# Editing a nanobody against hydroxymyristoyl-ACP dehydratase

A tryptophan offers its broad indole ring at one side of this site on hydroxymyristoyl-ACP dehydratase from Aeromonas, an enzyme of fatty acid synthesis. Nearby lie the target's N-terminus and a helix that carries a glutamine among nonpolar side chains.

Target sequence: MDSSLLPALLARQVTSDGVQLLLHLSADLPWFAGHFPGAPLLPGVTQLQLAIHFARAEKLFTGEFQGMDQLKFQRPLRPDDRCWLILRAHGDGQLRFEYRLGSAEDVDTLPLASNGRVKLS

Starting nanobody: QVQLVETGGGLVQPGGSLRLSCTASGFTFSLNIMTWYRQAPGKQRELVAVIMALGGLSNYTDSVRGRFTISRDNTKNMVYLQMNSLKPEDTAVYYCNVLNEDSWGQGTQVTVSS

A model of the two together, with the target as the first chain:
């Protein structure tokens, strides 16, 4: 139960402007339920909330939510997918996130699932 | 420092209702996933409900689904648990928390008994 509230962290790599996290989206995650019976998907708002959660856990930002933009959800994230969550923080109060499908370490070769920008104070 | 204050517990008969409240401070409430847990005597603390900050998505453990409702008010830094159709097995101390926080409040006692 408790371990199924967040994606499992399979790998963590520090980058020059943030961190990238290899996640396993367990089918038991509570966020798949009710989001299209027969074709479960990780909701876009859940992807955003998890990006913020992990960025805070990685201490990439301080402050309060001021907005978001440049959100694109191009490919679904499905139960049991493995994906990289790429988090980039800039000194101007912005957090950028990307989800990329797959587990290869050369993340730029992986299909982009979603990305966006979170504005923080 | 994270501070969590639970209120609203009490003694209620089976089939009754209670509304628990949680005041949270010491962190940015509007960005954090909030939870309710409970601990019955002699048992481990168990997750009851969870609610996201964004979009309001929530979920529940199977034993309370359809009877309990978690909600939040980000303007007041409050989380609520509406408990309906209470059963004796819901008797426990109830705790709110921010997801993955190791510190806990005092909790609020809910006792369901005839």
């Amino acid at each position: 139960m408790d371990s199924s509230l967040l994606p499992a962290l399979l790998a963590r790599q520090v980058t020059s402007d943030g961190v990238q996290l290899l996640l396993h989206l367990s089918a038991d995650l509570p966020w798949f339920a009710g989001h299209f019976p027969g074709a479960p998907l990780l909701p876009g708002v859940t992807q955003l909330q998890l990006a913020i959660h992990f960025a805070r856990a990685e201490k990439l930002f301080t402050g309060e939510f001021q907005g978001m933009d440049q959100l694109k959800f191009q490919r679904p994230l499905r139960p049991d997918d493995r994906c990289w969550l790429i988090l980039r923080a800039h000194g101007d109060g912005q957090l950028r996130f990307e989800y990329r499908l797959g587990s290869a370490e050369d993340v730029d070769t992986l299909p982009l699932a979603s990305n966006g920008r979170v504005k923080l104070s | 420092q994270v501070q969590l204050v639970e209120t609203g517990g009490g003694l209620v008969q089976p089939g009754g209702s209670l509304r628990l409240s949680c005041t949270a401070s010491g962190f940015t409430f509007s960005l954090n996933i909030m939870t309710w847990y409970r601990q019955a005597p002699g048992k481990q603390r168990e997750l009851v409900a969870v609610i996201m900050a964004l979009g309001g998505l929530s979920n529940y453990t199977d034993s309370v689904r359809g009877r309990f409702t978690i909600s939040r008010d980000n303007t007041k830094n409050m989380v609520y648990l509406q408990m309906n159709s209470l059963k004796p097995e819901d008797t426990a101390v109830y705790y709110c928390n921010v997801l993955n926080e190791d510190s806990w409040g005092q909790g609020t006692q809910v006792t369901v008994s005839s």

All structures and outcomes here are computed rather than measured, with each effect inferred by comparing predicted interfaces. Residues are numbered sequentially along each chain, without an antibody numbering scheme. Every step edits the best binder so far, called the parent sequence.

## Thr28→Gln

Binder Thr28, in CDR1, rests against target Glu64. With the longer glutamine there, the nanobody is predicted to bind about as well, and the parent sequence stands. The new side chain cannot be placed reliably, so contacts offer no explanation.

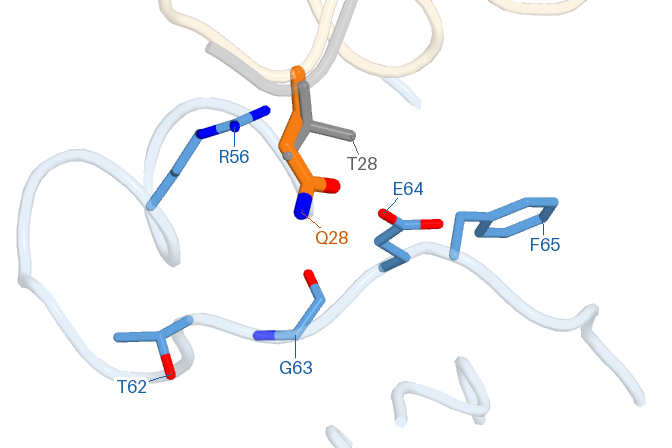
Thr28→Gln near target Arg56 and Glu64, with the old side chain gray, the new one orange and target residues blue. Each close-up shows one of several predicted models, with close polar atoms joined by dashes; the text counts only contacts that most of the models share.

## Leu54→Tyr and Asn59→Leu

Both edits fall in CDR2. Leu54 touches target Leu48 and Gln49 and hydrogen-bonds to Gln49 through its backbone, while binder Asn59 bonds to the backbone of target Pro30. The variant is predicted to bind worse and is dropped. Its pose is uncertain. A leucine side chain cannot donate asparagine's hydrogen bond, but either edit could be responsible.

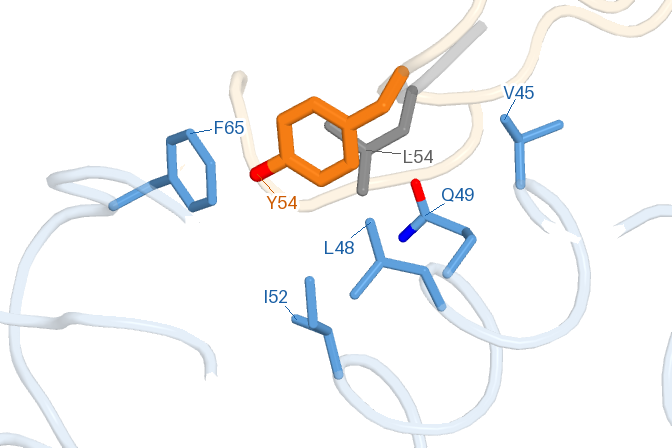
Leu54→Tyr beside target Leu48, Gln49, Ile52 and Phe65.

## Leu54→Phe

This step puts an aromatic ring where Leu54 meets target Leu48 and Gln49. Predicted binding is essentially unchanged, so leucine stays. The ring also reaches target Ile52 and Phe65, and binder Asn32 gains a hydrogen bond to target Arg56. However, position 54 loses its backbone bond, and binder Leu57 leaves target Trp31. The gains and losses plausibly cancel.

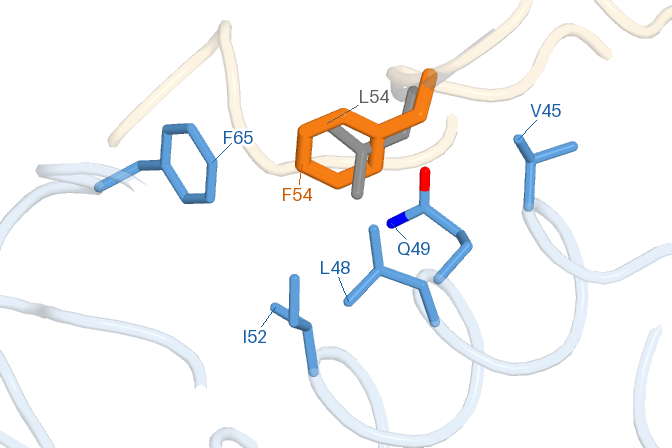
Leu54→Phe among target Leu48, Gln49, Ile52 and Phe65.

## Asn59→Arg and Leu99→Ile

Binder Asn59 engages target Pro30, and Leu99 in CDR3 lies against target Leu5, Leu6 and His53. With both replaced, the nanobody is predicted to bind far better and becomes the parent sequence.

Arg59 hydrogen-bonds to the target backbone at Pro30 and Ala33 and leans on Pro30 and Trp31. Binder Ile99 keeps the leucine contacts but gives up His53, and binder Leu54 now meets target Ile52. Arginine's long stem and several donors seem suited to carbonyls beside an aromatic ring, though this step cannot divide the credit between the edits.

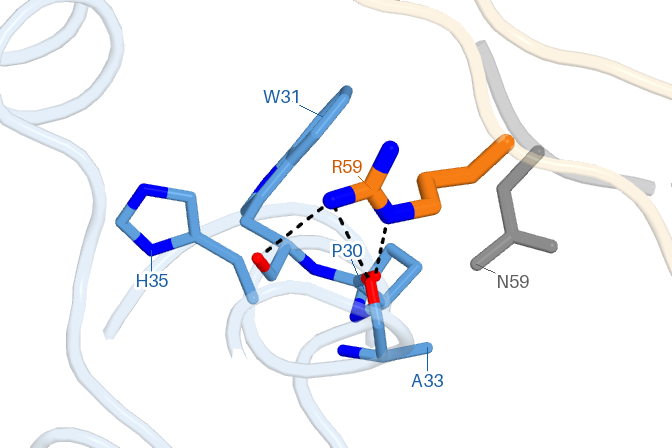
Asn59→Arg beside target Pro30, Trp31, Ala33 and His35.

## Thr28→Lys

In the new parent sequence, Thr28 hydrogen-bonds to target Arg56. Lysine makes no appreciable difference to predicted binding and is not kept. It lies against Arg56 without that bond, which suggests the bond contributes little.

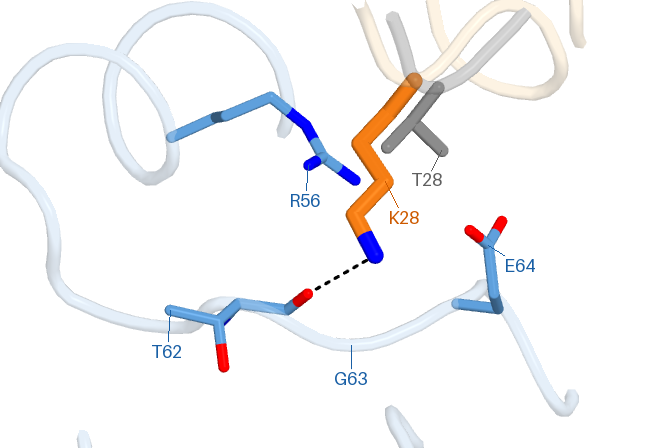
Thr28→Lys near target Arg56 and Glu64.

## Asn100→Phe

Asn100 in CDR3 only grazes target Leu6 and His53. The phenylalanine variant is predicted to bind worse, so asparagine remains. The ring does settle against both target residues, and these contacts do not explain the loss. Added contact need not mean a better interface.

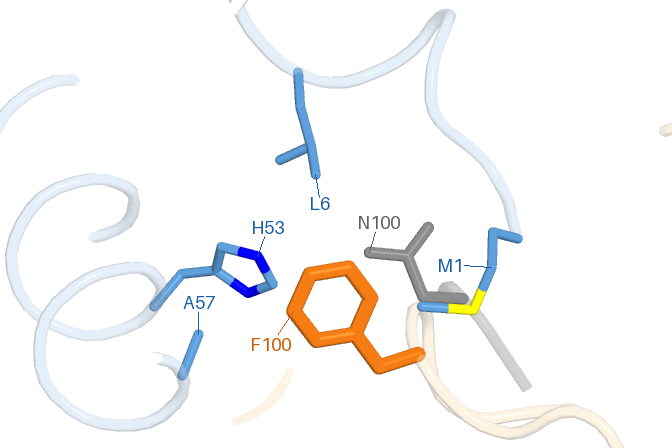
Asn100→Phe near target Leu6 and His53.

## Arg59→Gln

Binder Arg59, which bridges the target backbone at Pro30 and Ala33, becomes a shorter, neutral glutamine. This design is predicted to bind worse and is set aside. Gln59 retains the packing and the bond to Ala33 but loses the bond to Pro30, probably because its amide cannot span the same distance.

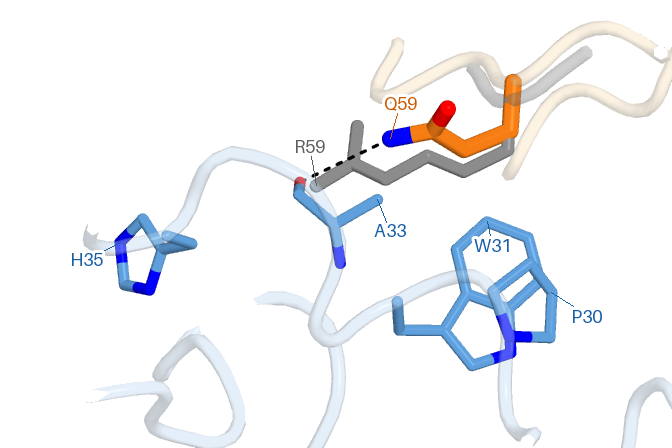
Arg59→Gln beside target Pro30, Trp31 and Ala33.

## Leu31→Ile

Leu31 in CDR1 contacts target Arg56, Phe61 and Phe65, and its backbone bonds to target Gln49. With isoleucine, the nanobody is predicted to bind better, and the edit is carried forward.

Ile31 preserves those contacts and adds target Ile52 and Glu64, while the backbone of binder Asn100 gains a hydrogen bond to target Asp2. The two side chains are the same size, so branching closer to the backbone probably gives a better fit to this largely nonpolar patch.

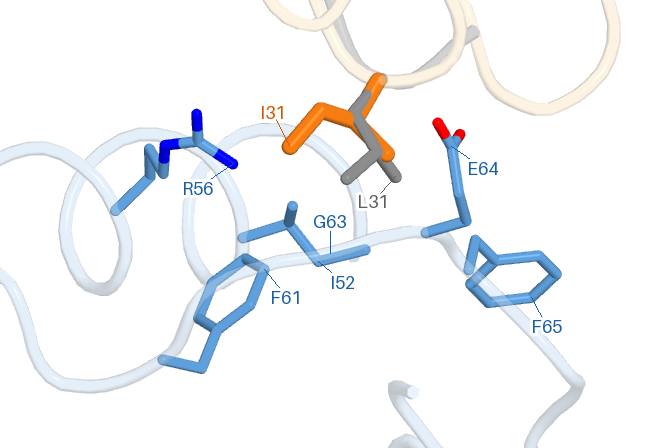
Leu31→Ile among target Ile52, Arg56, Phe61, Glu64 and Phe65.

## Val50→His and Leu57→Arg

In CDR2, Val50 touches target Leu5 and Trp31, and binder Leu57 touches target Trp31, Pro43 and Val45. The edited nanobody is predicted to bind far worse and is discarded. No dependable pose emerges. Larger, polar groups may spoil the hydrophobic cover over the tryptophan, although neither edit is tested alone.

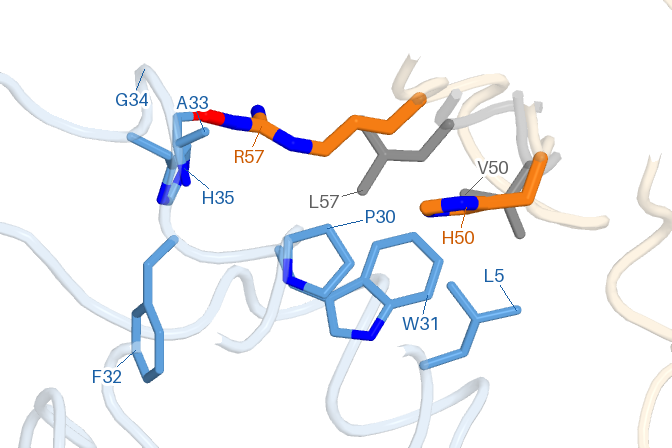
Val50→His and Leu57→Arg near target Leu5, Pro30, Trp31 and His35.

## Asn32→Ser

Asn32 in CDR1 makes no lasting contact with the target. Shortening it to serine gives a design that is predicted to bind better and takes over as the parent sequence. Serine has no steady partner either. Elsewhere, binder Tyr37 meets target Met1, and binder Ile31 parts from target Glu64. These shifts do not clearly explain the gain, which may come indirectly from the shape of the loop.

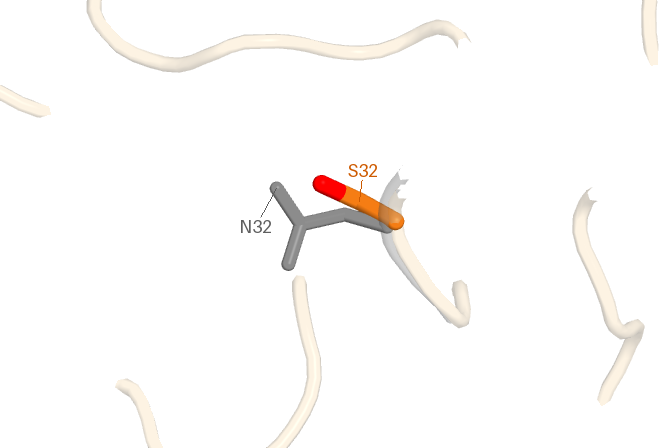
Asn32→Ser, with no target residue near enough to be drawn.

## Leu57→Ile

Binder Leu57 now rests on target Trp31 alone. Its isomer is predicted to bind about equally well, and leucine is retained. Ile57 adds target Val45 while binder Tyr37 loses target Met1. Either aliphatic shape appears adequate beside the indole.

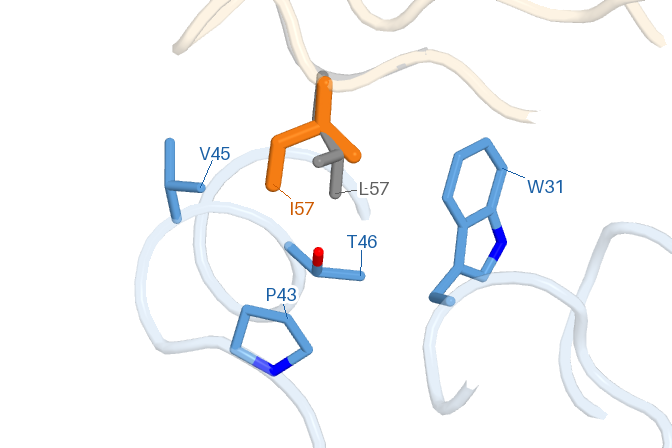
Leu57→Ile near target Trp31, Pro43 and Val45.

## Leu57→Arg and Ile99→Phe

These edits replace the leucine on target Trp31 and the isoleucine against target Asp2, Leu5 and Leu6. Predicted binding is far worse, leaving the parent sequence unchanged. Neither new side chain has a trustworthy placement. Arg57 has now appeared in two heavy losses, which casts suspicion on it, but Phe99 could also crowd the target's N-terminal segment.

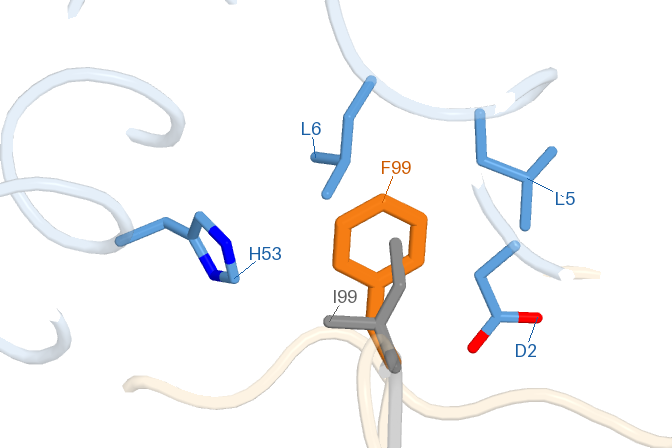
Ile99→Phe, laid onto the parent sequence's pose, near target Asp2, Leu5, Leu6 and His53.

## Ile33→Leu and Leu54→Tyr

Ile33 in CDR1 sits against target Gln49. Binder Leu54 now contacts target Leu48, Gln49, Ile52 and Phe65 and still makes its backbone bond to Gln49. The double variant is predicted to bind far worse and is rejected.

Leu33 adds target Trp31, binder Met52 adds target Val45, and Tyr54 keeps leucine's neighbours but loses the backbone bond. Phenylalanine lost that bond without a net penalty, so its loss is an incomplete explanation. A hydroxyl in nonpolar surroundings, or the altered branching at position 33, may matter.

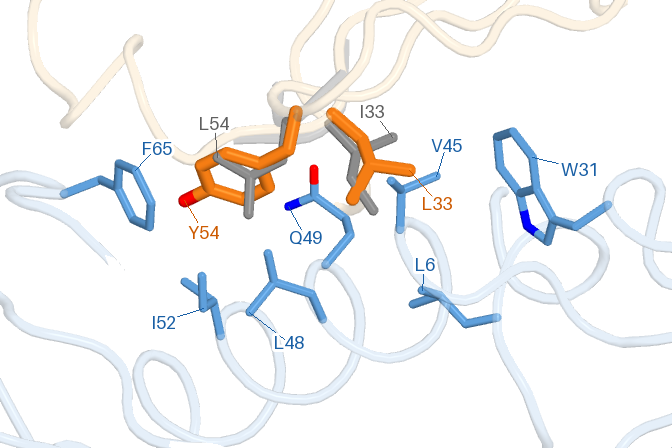
Ile33→Leu and Leu54→Tyr near target Trp31, Leu48, Gln49, Ile52 and Phe65.

## Ile33→Tyr

Here only the isoleucine against target Gln49 changes. The tyrosine variant is predicted to bind far worse, and Ile33 stays. The pose is unresolved, but a bulky ring could plausibly disturb Gln49, which hydrogen-bonds to the backbone of both CDR1 and CDR2.

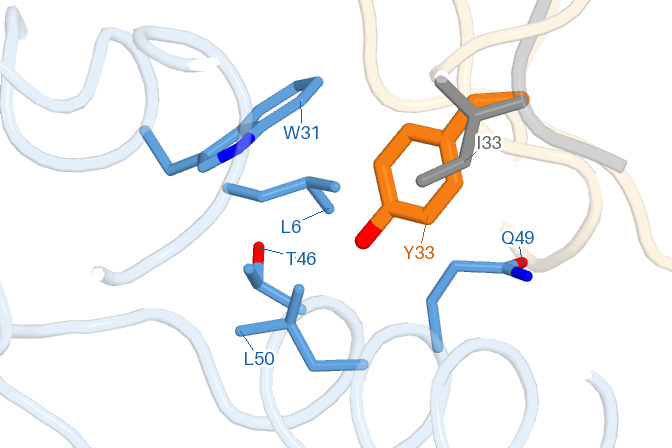
Ile33→Tyr near target Trp31, Thr46 and Gln49.

## Arg59→Asn

This step restores the starting residue where Arg59 engages target Pro30, Trp31 and Ala33. The reverted nanobody is predicted to bind worse, so arginine is kept. Asn59 holds only Pro30. Because binder Ile99 is still present, the comparison isolates a benefit from arginine, probably its reach, while leaving the contribution of Ile99 open.

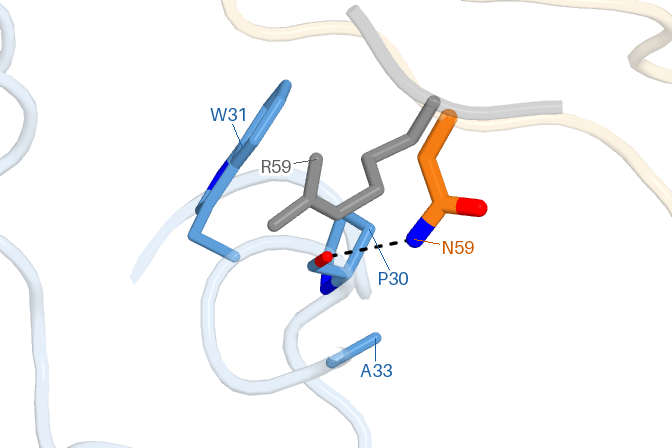
Arg59→Asn beside target Pro30, Trp31 and Ala33.

## Leu54→Ile

Binder Leu54 lies among target Leu48, Gln49, Ile52 and Phe65. Moving its branch point yields a nanobody that is predicted to bind better, and this becomes the parent sequence. Ile54 no longer presses against Gln49 but keeps the backbone bond to it and the nonpolar contacts. Binder Leu57 also regains target Pro43. Isoleucine may fit the hydrophobic patch while leaving the glutamine more room.

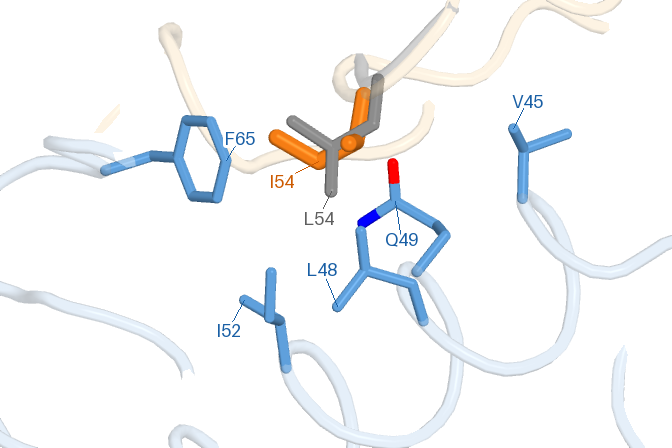
Leu54→Ile among target Leu48, Gln49, Ile52 and Phe65.

## Ile31→Tyr and Ile54→Arg

Both binder isoleucines touch target Ile52 and Phe65 and make backbone bonds to target Gln49. With them replaced, the design is predicted to bind far worse and is abandoned. Its contacts cannot be assigned with confidence. Bulk at position 31, charge at position 54 or both probably disrupt this shared patch.

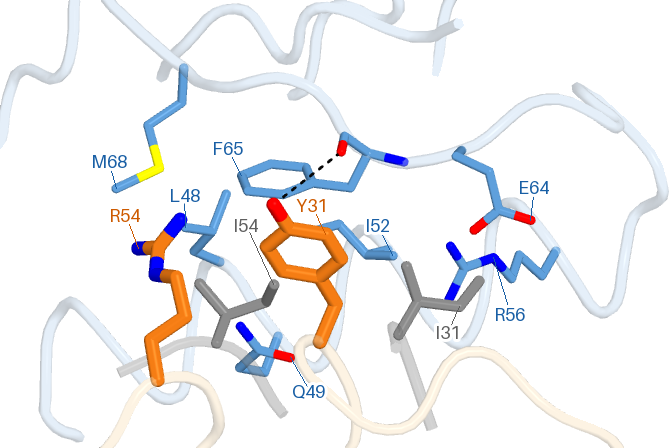
Ile31→Tyr and Ile54→Arg near target Leu48, Gln49, Ile52, Arg56 and Phe65.

## Ile54→Asp

Aspartate replaces the isoleucine that covers target Leu48, Ile52 and Phe65. The result is predicted to bind far worse, so Ile54 remains. No reliable pose is found. A short carboxylate would likely sacrifice packing and be costly to strip of water among these nonpolar residues.

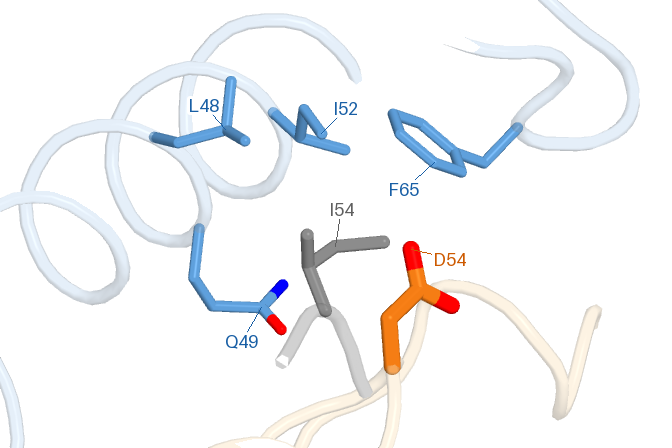
Ile54→Asp, laid onto the parent sequence's pose, near target Leu48, Gln49, Ile52 and Phe65.

## Leu31→Ile, Asn32→Ser, Leu54→Ile, Asn59→Arg and Leu99→Ile together

The best design carries these five edits. It is predicted to bind far better than the starting nanobody, and its interface is modelled with confidence.

Final sequence: QVQLVETGGGLVQPGGSLRLSCTASGFTFSISIMTWYRQAPGKQRELVAVIMAIGGLSRYTDSVRGRFTISRDNTKNMVYLQMNSLKPEDTAVYYCNVINEDSWGQGTQVTVSS

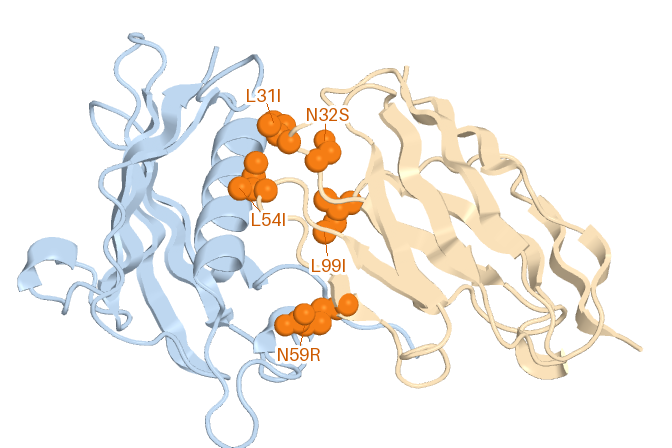
The final complex, with the target pale blue, the binder pale orange and side chains that differ from the start as orange spheres.

## What this target wants from a binder

The predictions favor branched aliphatic side chains around target Gln49, which hydrogen-bonds to the binder backbone at positions 31, 53 and 54. Isoleucine does best among the residues tried at binder positions 31 and 54, where it covers target Ile52 and Phe65, and it is worth keeping at position 33.

Target Trp31 is covered by the nonpolar binder residues Val50, Met52 and Leu57. Beside them, arginine is favored at position 59, where it reaches the target backbone at both Pro30 and Ala33. Binder Ile99 covers target Leu5 and Leu6. Serine is preferred to asparagine at binder position 32 despite having no steady contact, and position 28 tolerates the polar replacements tried.

The predictions argue against aspartate at binder position 54, tyrosine at 33, phenylalanine at 100 and shorter amides at 59. Arginine at 54 or 57, tyrosine at 31 or 54, leucine at 33 or 59, histidine at 50 and phenylalanine at 99 also deserve caution, though each was seen only alongside another edit.